# Minibinder variants against a Flavobacteriales fibronectin type III domain

Target, a fibronectin type III domain-containing protein from a Flavobacteriales bacterium: MALGDMSKLVRTGFPPRKPAVRIGALHAPQNLVAHHGEHPGQVHVAWDPVRGARLYRMEMNDADPDRPDGWRAVAEVSHAHYAKVDLVSLRYYWFRVLAIGTAGESPYSVPAKSVAL

Starting design, an 83-residue minibinder: SIEEARRLMQELLANASEDEKTEYRQELFYELPEKAREAVRQVLARVGDDSRDFYFAVIIEAASEFGTEDSLIELLRRLKARQ

A model of the two together, with the target as the first chain:
Amino acid sequence: MALGDMSKLVRTGFPPRKPAVRIGALHAPQNLVAHHGEHPGQVHVAWDPVRGARLYRMEMNDADPDRPDGWRAVAEVSHAHYAKVDLVSLRYYWFRVLAIGTAGESPYSVPAKSVAL
Amino acid sequence: SIEEARRLMQELLANASEDEKTEYRQELFYELPEKAREAVRQVLARVGDDSRDFYFAVIIEAASEFGTEDSLIELLRRLKARQ
Repeated sequence: MALGDMSKLVRTGFPPRKPAVRIGALHAPQNLVAHHGEHPGQVHVAWDPVRGARLYRMEMNDADPDRPDGWRAVAEVSHAHYAKVDLVSLRYYWFRVLAIGTAGESPYSVPAKSVAL
Repeated sequence: SIEEARRLMQELLANASEDEKTEYRQELFYELPEKAREAVRQVLARVGDDSRDFYFAVIIEAASEFGTEDSLIELLRRLKARQ
């Protein structure tokens, strides 16, 4: 599992080419769902794929989802689902995801919450 | 039939690059009606199989459950033709 190597955060080219709206701009991933896995310490996350995405960056927050500094990158994946393991049992975690493609980065999804069992 | 959809999917994926698979996930998912798309989300959030090809199996089963495998078969044929 890639821990979402922070040096791989891709800067979008959007600001230098800044039309306010572009055809092909990536939309925030929709319908993010999170659910505990069958084994202790697991949470599974799924979302709708984004047209034009090549990768998704998954972030996790183990505290207050409204604090921007509480979010940590935990994975980059090419498919629209992810399983986080080795979480502390009986604790809630928040997840959010953005899409990455040649058009740049999307906004973040609405966060989803699940307990790890 | 679901068997035809499974066969076409296996053939499509046999020579697909990872970039092609990323595109196929997007196209196949949005071929499904909303109720089937919801079923896909719920299965993926519960089963946790992180095999990249698991996604495609879930798509086929959702299409069959909601009676839309013929539309998926048509799309699979078009995708294979573009390979």

The site on the target combined strand residues (Val33, His35, His44, Ala46, Arg54, His81) with loops, chiefly Asp48 to Ala53 and the stretch around His79. The binder's helix 2 lay along the Asp48 loop, while helix 3 and the loop after it met the strands. All structures and binding effects here were computed, not measured, and may be mistaken. Each variant was built on the current lead, the best design up to that point, and compared with it.

## The loop after helix 3 and its surroundings

Gly48His, in the binder's loop after helix 3, gave a large predicted loss. The glycine backbone had hydrogen-bonded to target His44, whereas the histidine found no stable contact and the binder sat differently on the target. Glycine permits tight approaches and unusual backbone angles, and this loop may have needed either.

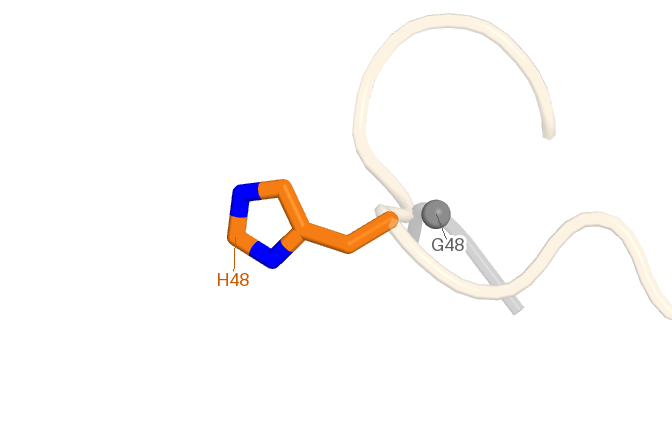
Gly48His, with the old binder overlaid on the new pose and no target residue near enough to draw; close-ups show the old side chain in gray, the new one in orange and target residues in blue. Throughout, dashed lines are the polar contacts of just the one model drawn; the text follows the consensus of the predictions, so the two can differ.

Arg52Glu, in helix 4, improved predicted binding and became the current lead. The arginine had rested against target His79, and the glutamate made no lasting contact, so contacts did not explain the gain. Reversing the charge may have suited a target surface bearing several arginines and histidines.

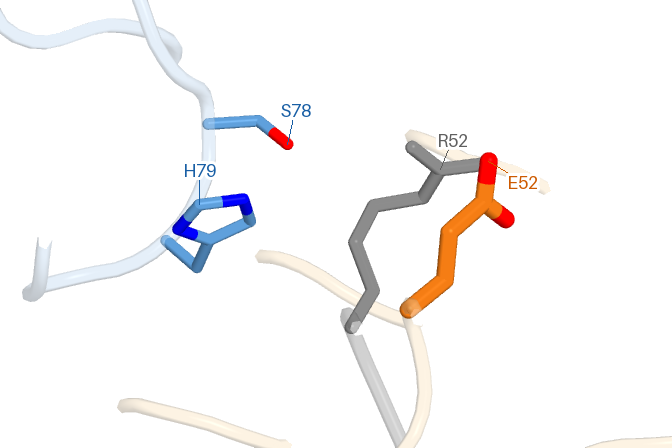
Arg52Glu beside target Ser78 and His79.

Lys21Arg, Lys35Ala and Asp50Asn together brought a predicted gain, and all three were carried forward. Binder positions 21 and 35, in helices 2 and 3, had no steady target contact before or after. In the loop, Asp50 had also lacked one, but Asn50 hydrogen-bonded through its backbone to target His79, packed on Tyr82 and Ala83, and bonded to the Ala83 backbone. Binder Arg25 also reached target Ser78, and binder Glu27 formed a salt bridge with target Arg51. Unlike aspartate, asparagine can donate a side-chain hydrogen bond, which made it the likeliest contributor, though it was not tested alone.

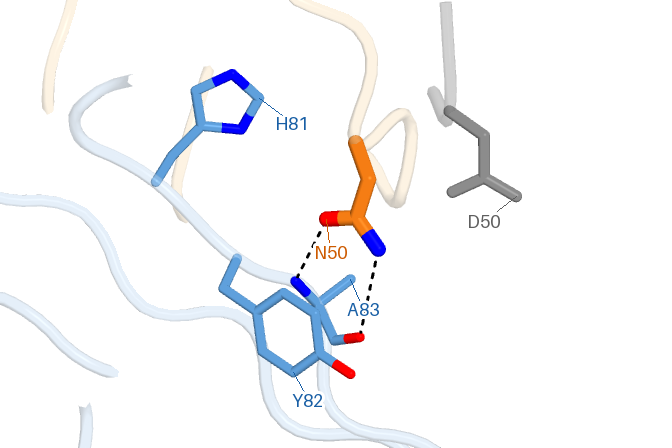
Asp50Asn with target His81, Tyr82 and Ala83.

Combining Gln26Asp with Asn50Phe sharply reduced predicted binding. In helix 2, Gln26 had hydrogen-bonded to the backbone of target Val50, Gly52 and Ala53, while the shorter aspartate only touched Pro49. Phe50 traded the asparagine's hydrogen bonds for packing on target His81. Both substitutions removed bonds to the target backbone, so either could have been responsible.

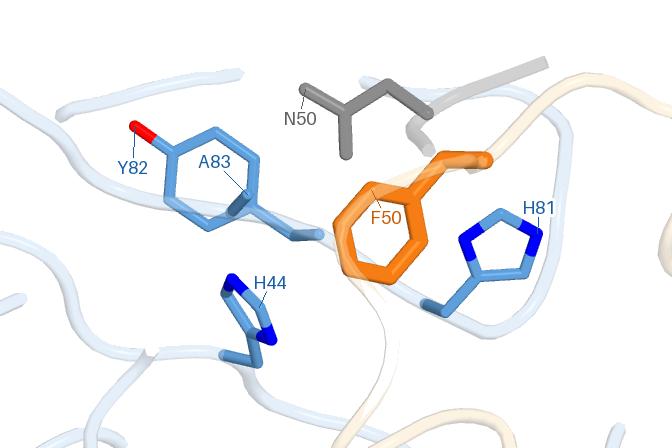
Asn50Phe with target His44, His81, Tyr82 and Ala83.

## Helix 2 and the neighboring helices

Arg25Val with Tyr55Val produced a large predicted loss, and the binder could no longer be placed reliably. Arg25 in helix 2 had reached target Ser78 and His79, and Tyr55 in helix 4 had lain against target His81. Valine was probably too short for those contacts and is also a weak helix former, but the two effects could not be separated.

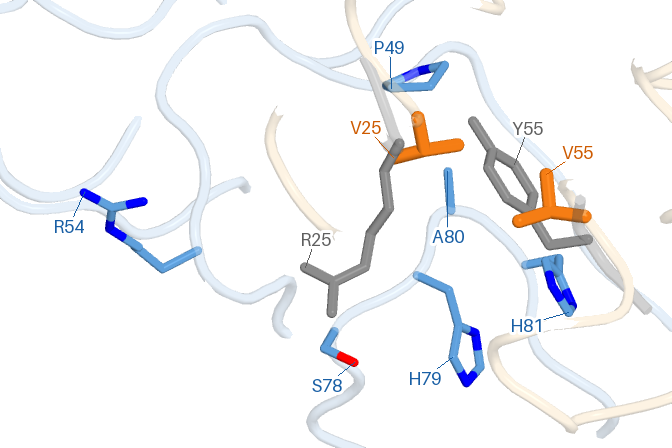
Arg25Val and Tyr55Val with target Pro49, Arg54 and Ser78 to His81.

Phe29Leu alone greatly reduced predicted binding and left the binder's position uncertain. The helix 2 phenylalanine had covered target Asp48 and Pro49. Aromatic rings stack well on proline, and leucine's failure to substitute suggested that a broad, flat face mattered beyond hydrophobicity.

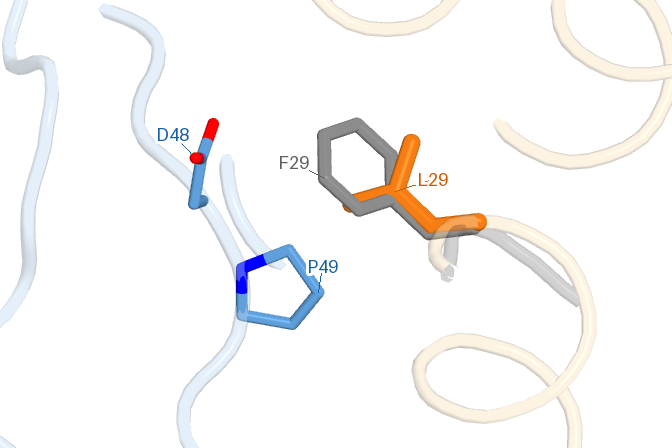
Phe29Leu, overlaid on the earlier design's pose, with target Asp48 and Pro49.

With Gln26Tyr and Ala45Leu, predicted binding was essentially unchanged, and the current lead stayed. Tyr26 still packed on target Val50 and Arg51 but gave up the glutamine's hydrogen bonds. In helix 3, Leu45 extended alanine's contact with target Val33 to Ala34, His35, His44 and Val45. The added packing may have offset the lost polar contacts, which also included the salt bridge from binder Glu27.

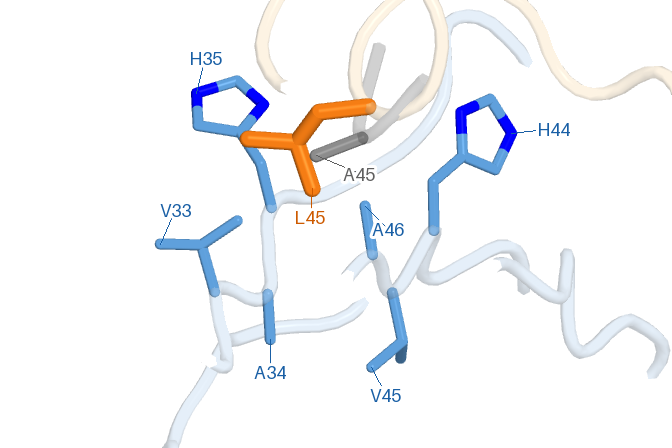
Ala45Leu among target Val33 to His35 and His44 to Ala46.

## Helix 3, its loop and the target's strands

Gly48Arg led to a large predicted loss. In the current lead, the glycine only grazed target His44 and Ala83. The arginine packed on His44, but binder Asn50 lost its packing on target Ala83. As with histidine, a side chain here seemed to disturb the loop's fit.

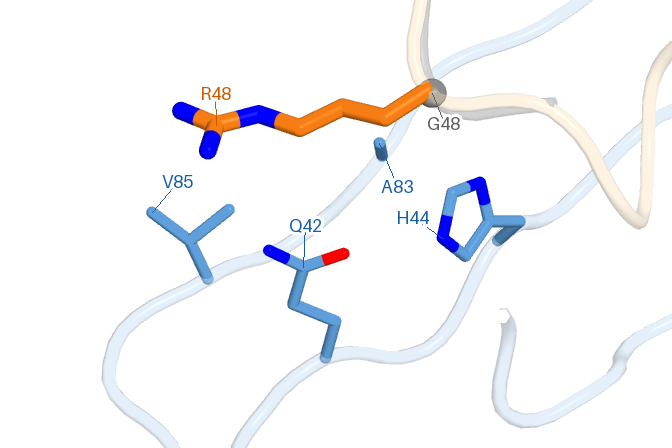
Gly48Arg, with the old binder overlaid on the new pose, near target Gln42, His44, Ala83 and Val85.

Predicted binding was also much reduced by Leu44Asn in helix 3. Both side chains touched target His81, but binder Asn50 no longer packed on target Tyr82 and Ala83. A polar amide was probably a poor replacement for a hydrophobic group pressed against the strands.

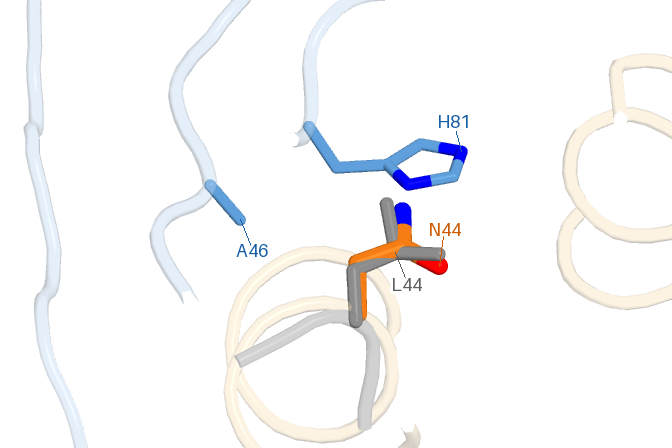
Leu44Asn with target Ala46 and His81.

Phe29Tyr, Arg41Phe and Arg46Ala together caused a large predicted loss, with no dependable docked arrangement. In helix 3, Arg41 had packed on target Asn31 and formed a salt bridge with Asp48, while binder Arg46 had hydrogen-bonded to target His35. Neither replacement could supply those polar interactions. The effect of the added hydroxyl at position 29 could not be judged in this company.

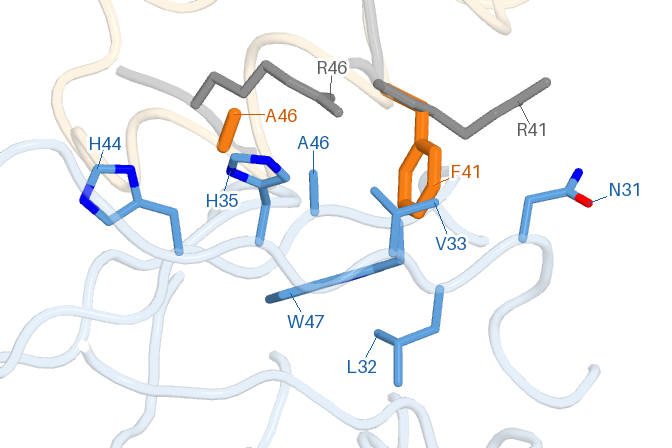
Arg41Phe and Arg46Ala, overlaid on the earlier design's pose, with target residues including Asn31, Val33, His35 and His44.

Arg41Gln by itself strongly reduced predicted binding, again without a reliable placement. Glutamine is polar but shorter and uncharged. The result pointed to a need for arginine's reach and its charge pairing with target Asp48.

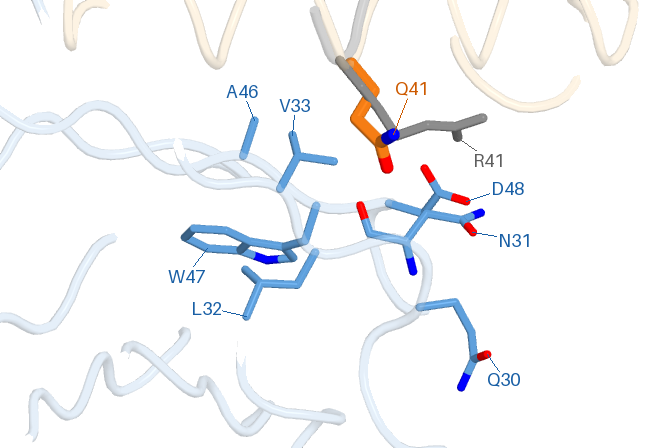
Arg41Gln with target residues including Asn31, Val33 and Asp48.

A large predicted loss followed Phe29Leu, Leu44Phe and Tyr55Gln, and the complex was poorly defined. The original side chains had covered target Asp48 and Pro49 (position 29) and His81 (positions 44 and 55). Phe29Leu had done similar damage alone, so the variant revealed little about the other two substitutions.

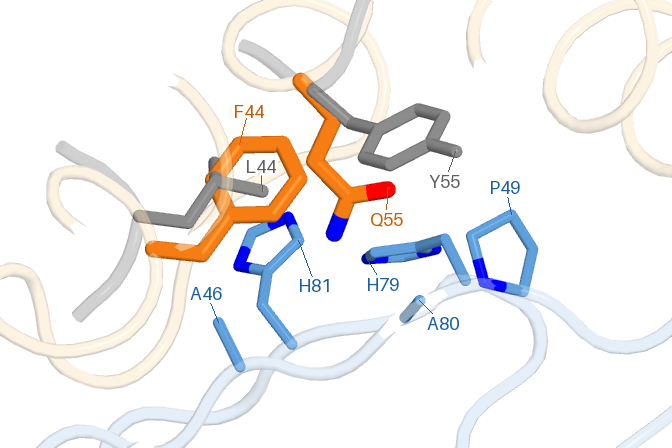
Leu44Phe and Tyr55Gln, overlaid on the earlier design's pose, with target Ala46, Pro49 and His79 to His81.

Tyr30Trp paired with Gly48Gln reduced predicted binding substantially. In helix 2, Trp30 kept the tyrosine's hydrogen bond to the target Pro49 backbone, while its packing shifted from Pro49 to Asp48 and Arg51. Gln48 merely brushed the target, and binder Arg46, Asp49 and Asn50 each lost contacts. That disruption near the loop, together with the earlier glycine substitutions, made Gly48Gln the stronger suspect.

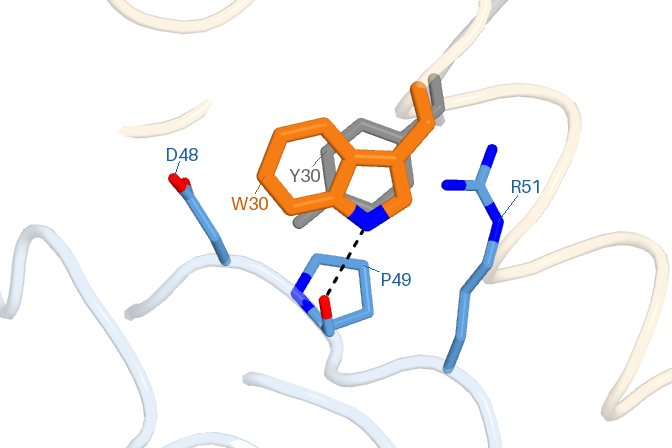
Tyr30Trp with target Asp48, Pro49 and Arg51.

Leu44Val gave a predicted loss, milder than that of Leu44Asn. Valine kept the contact with target His81 and added target Ala46, but binder Arg25, Glu27 and Tyr30 lost contacts over on helix 2. Staying hydrophobic apparently helped, though the shorter, β-branched side chain may have altered how the helices sat.

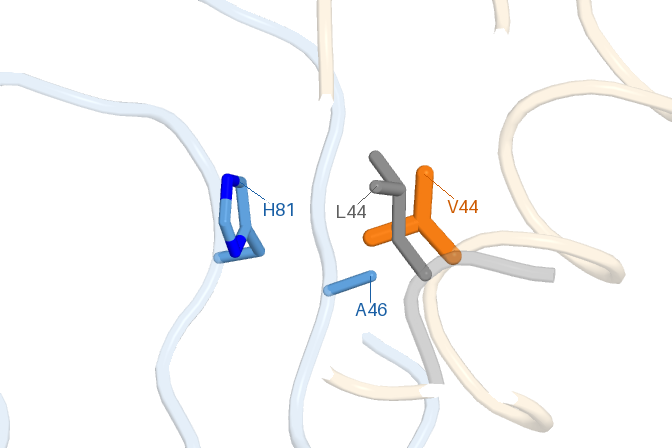
Leu44Val with target Ala46 and His81.

## The Asp48 loop and the His79 stretch

Phe29Trp with Phe54Tyr improved predicted binding, and this variant became the current lead. Trp29 covered target Asp48 and Pro49 as phenylalanine had, while binder position 54 in helix 4 only skimmed target His81 before and after. Nearby packing shifted, with binder Tyr30 moving from target Pro49 to Arg51 and binder Tyr55 meeting target His79. The larger aromatic face at position 29 was a plausible cause, but neither substitution was isolated.

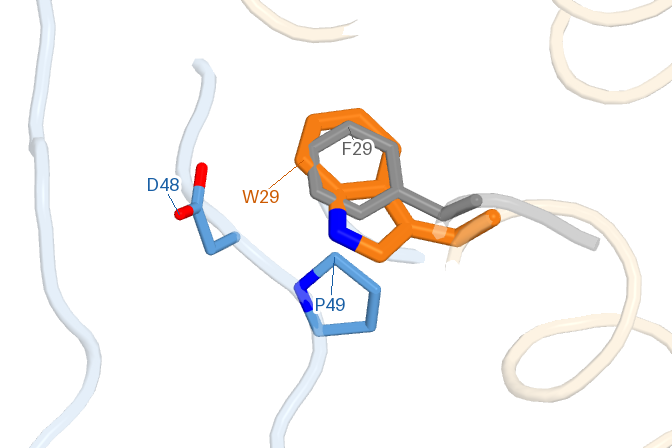
Phe29Trp over target Asp48 and Pro49.

Ala45Ser, Ser51Arg and Glu52Arg resulted in a large predicted loss. Ser45 still touched target Val33, and binder position 51 stayed marginal to target His79 and His81. Glu52 had by now come to pack on His79, which Arg52 hardly reached. Salt bridges from binder Asp19 and Glu27 to target Arg54 and Arg51 disappeared. Added positive charge may have been to blame, consistent with the gain from Arg52Glu, although the serine could have contributed.

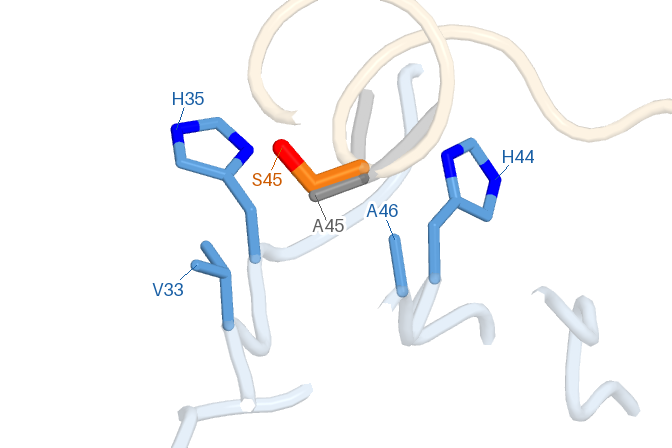
Ala45Ser with target Val33, His35, His44 and Ala46.

Predicted binding was heavily reduced by Arg41Glu, Leu44Met and Val47Ile, and no trustworthy pose emerged. Binder Leu44 had contacted target His44 and His81, and Val47 in the loop had touched target Glu38. Their replacements were conservative, whereas Glu41 put a negative charge where arginine had paired with target Asp48. Given the Arg41Gln result, that reversal was probably sufficient.

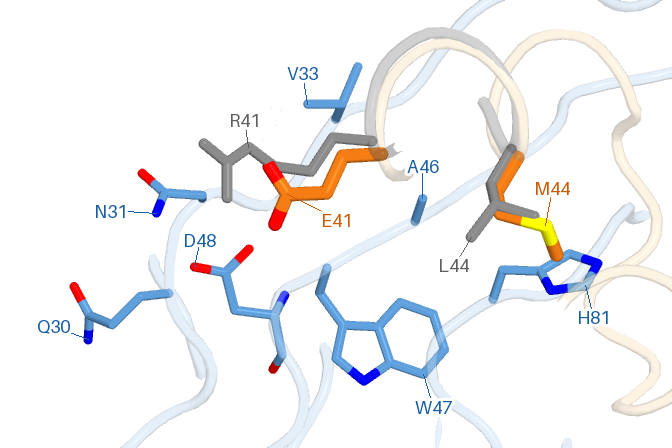
Arg41Glu and Leu44Met, overlaid on the earlier design's pose, with target residues including Asn31, Ala46, Asp48 and His81.

Gln26Trp, Asp49Gly and Asn50Val together gave a predicted loss. Trp26 spread over target Pro49 to Ala53 but lacked the glutamine's hydrogen bonds. In the binder loop, Gly49 lost the backbone bond to target His81, and Val50 packed on His81 in place of the asparagine's bonding. Broader packing apparently did not repay the missing hydrogen bonds, though no single substitution could be blamed.

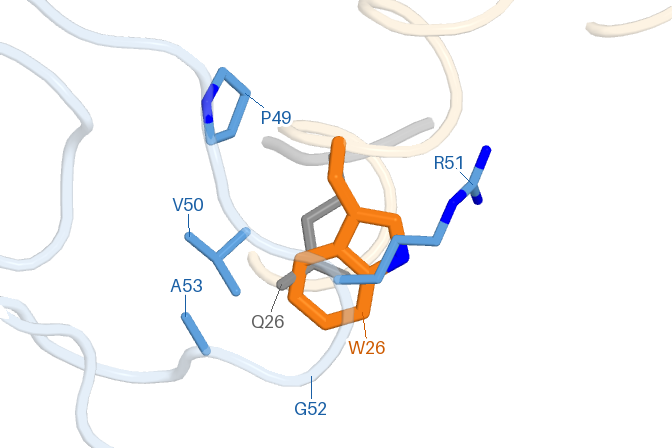
Gln26Trp along target Pro49 to Ala53.

## The interface as a whole

The best design was the Phe29Trp and Phe54Tyr variant, which also carried Arg52Glu, Lys21Arg, Lys35Ala and Asp50Asn. Its predicted binding was greatly improved over the start, and its interface was modelled with confidence.

Final sequence: SIEEARRLMQELLANASEDERTEYRQELWYELPEAAREAVRQVLARVGDNSEDYYFAVIIEAASEFGTEDSLIELLRRLKARQ

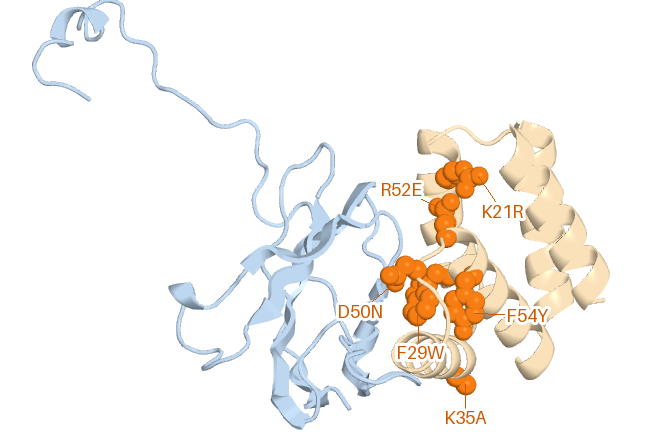
The final complex, with the target in pale blue, the binder in pale orange and side chains that differ from the start as orange spheres.

The predictions favored a binder with an aromatic ring at position 29 over target Asp48 and Pro49, and an arginine at 41 paired with that same aspartate. They also favored leucine at 44 against target His81, glycine at 48 in the loop, and glutamate over arginine at 52. Each of these preferences was supported by a single substitution.

Combined substitutions gave weaker support for tryptophan as the ring at 29, asparagine at 50 bonding to the target backbone, and long side chains at 25 and 55 near target His79. Glutamine at 26 bonded to the target's loop backbone, although tyrosine was tolerated alongside Leu45. In the final model, binder Asp19 and Glu27 paired with target Arg54 and Arg51.

The predictions argued against leucine at 29, losing the positive charge at 41, a polar or shorter residue at 44, bulky side chains at 48, and probably extra positive charge around 51 and 52.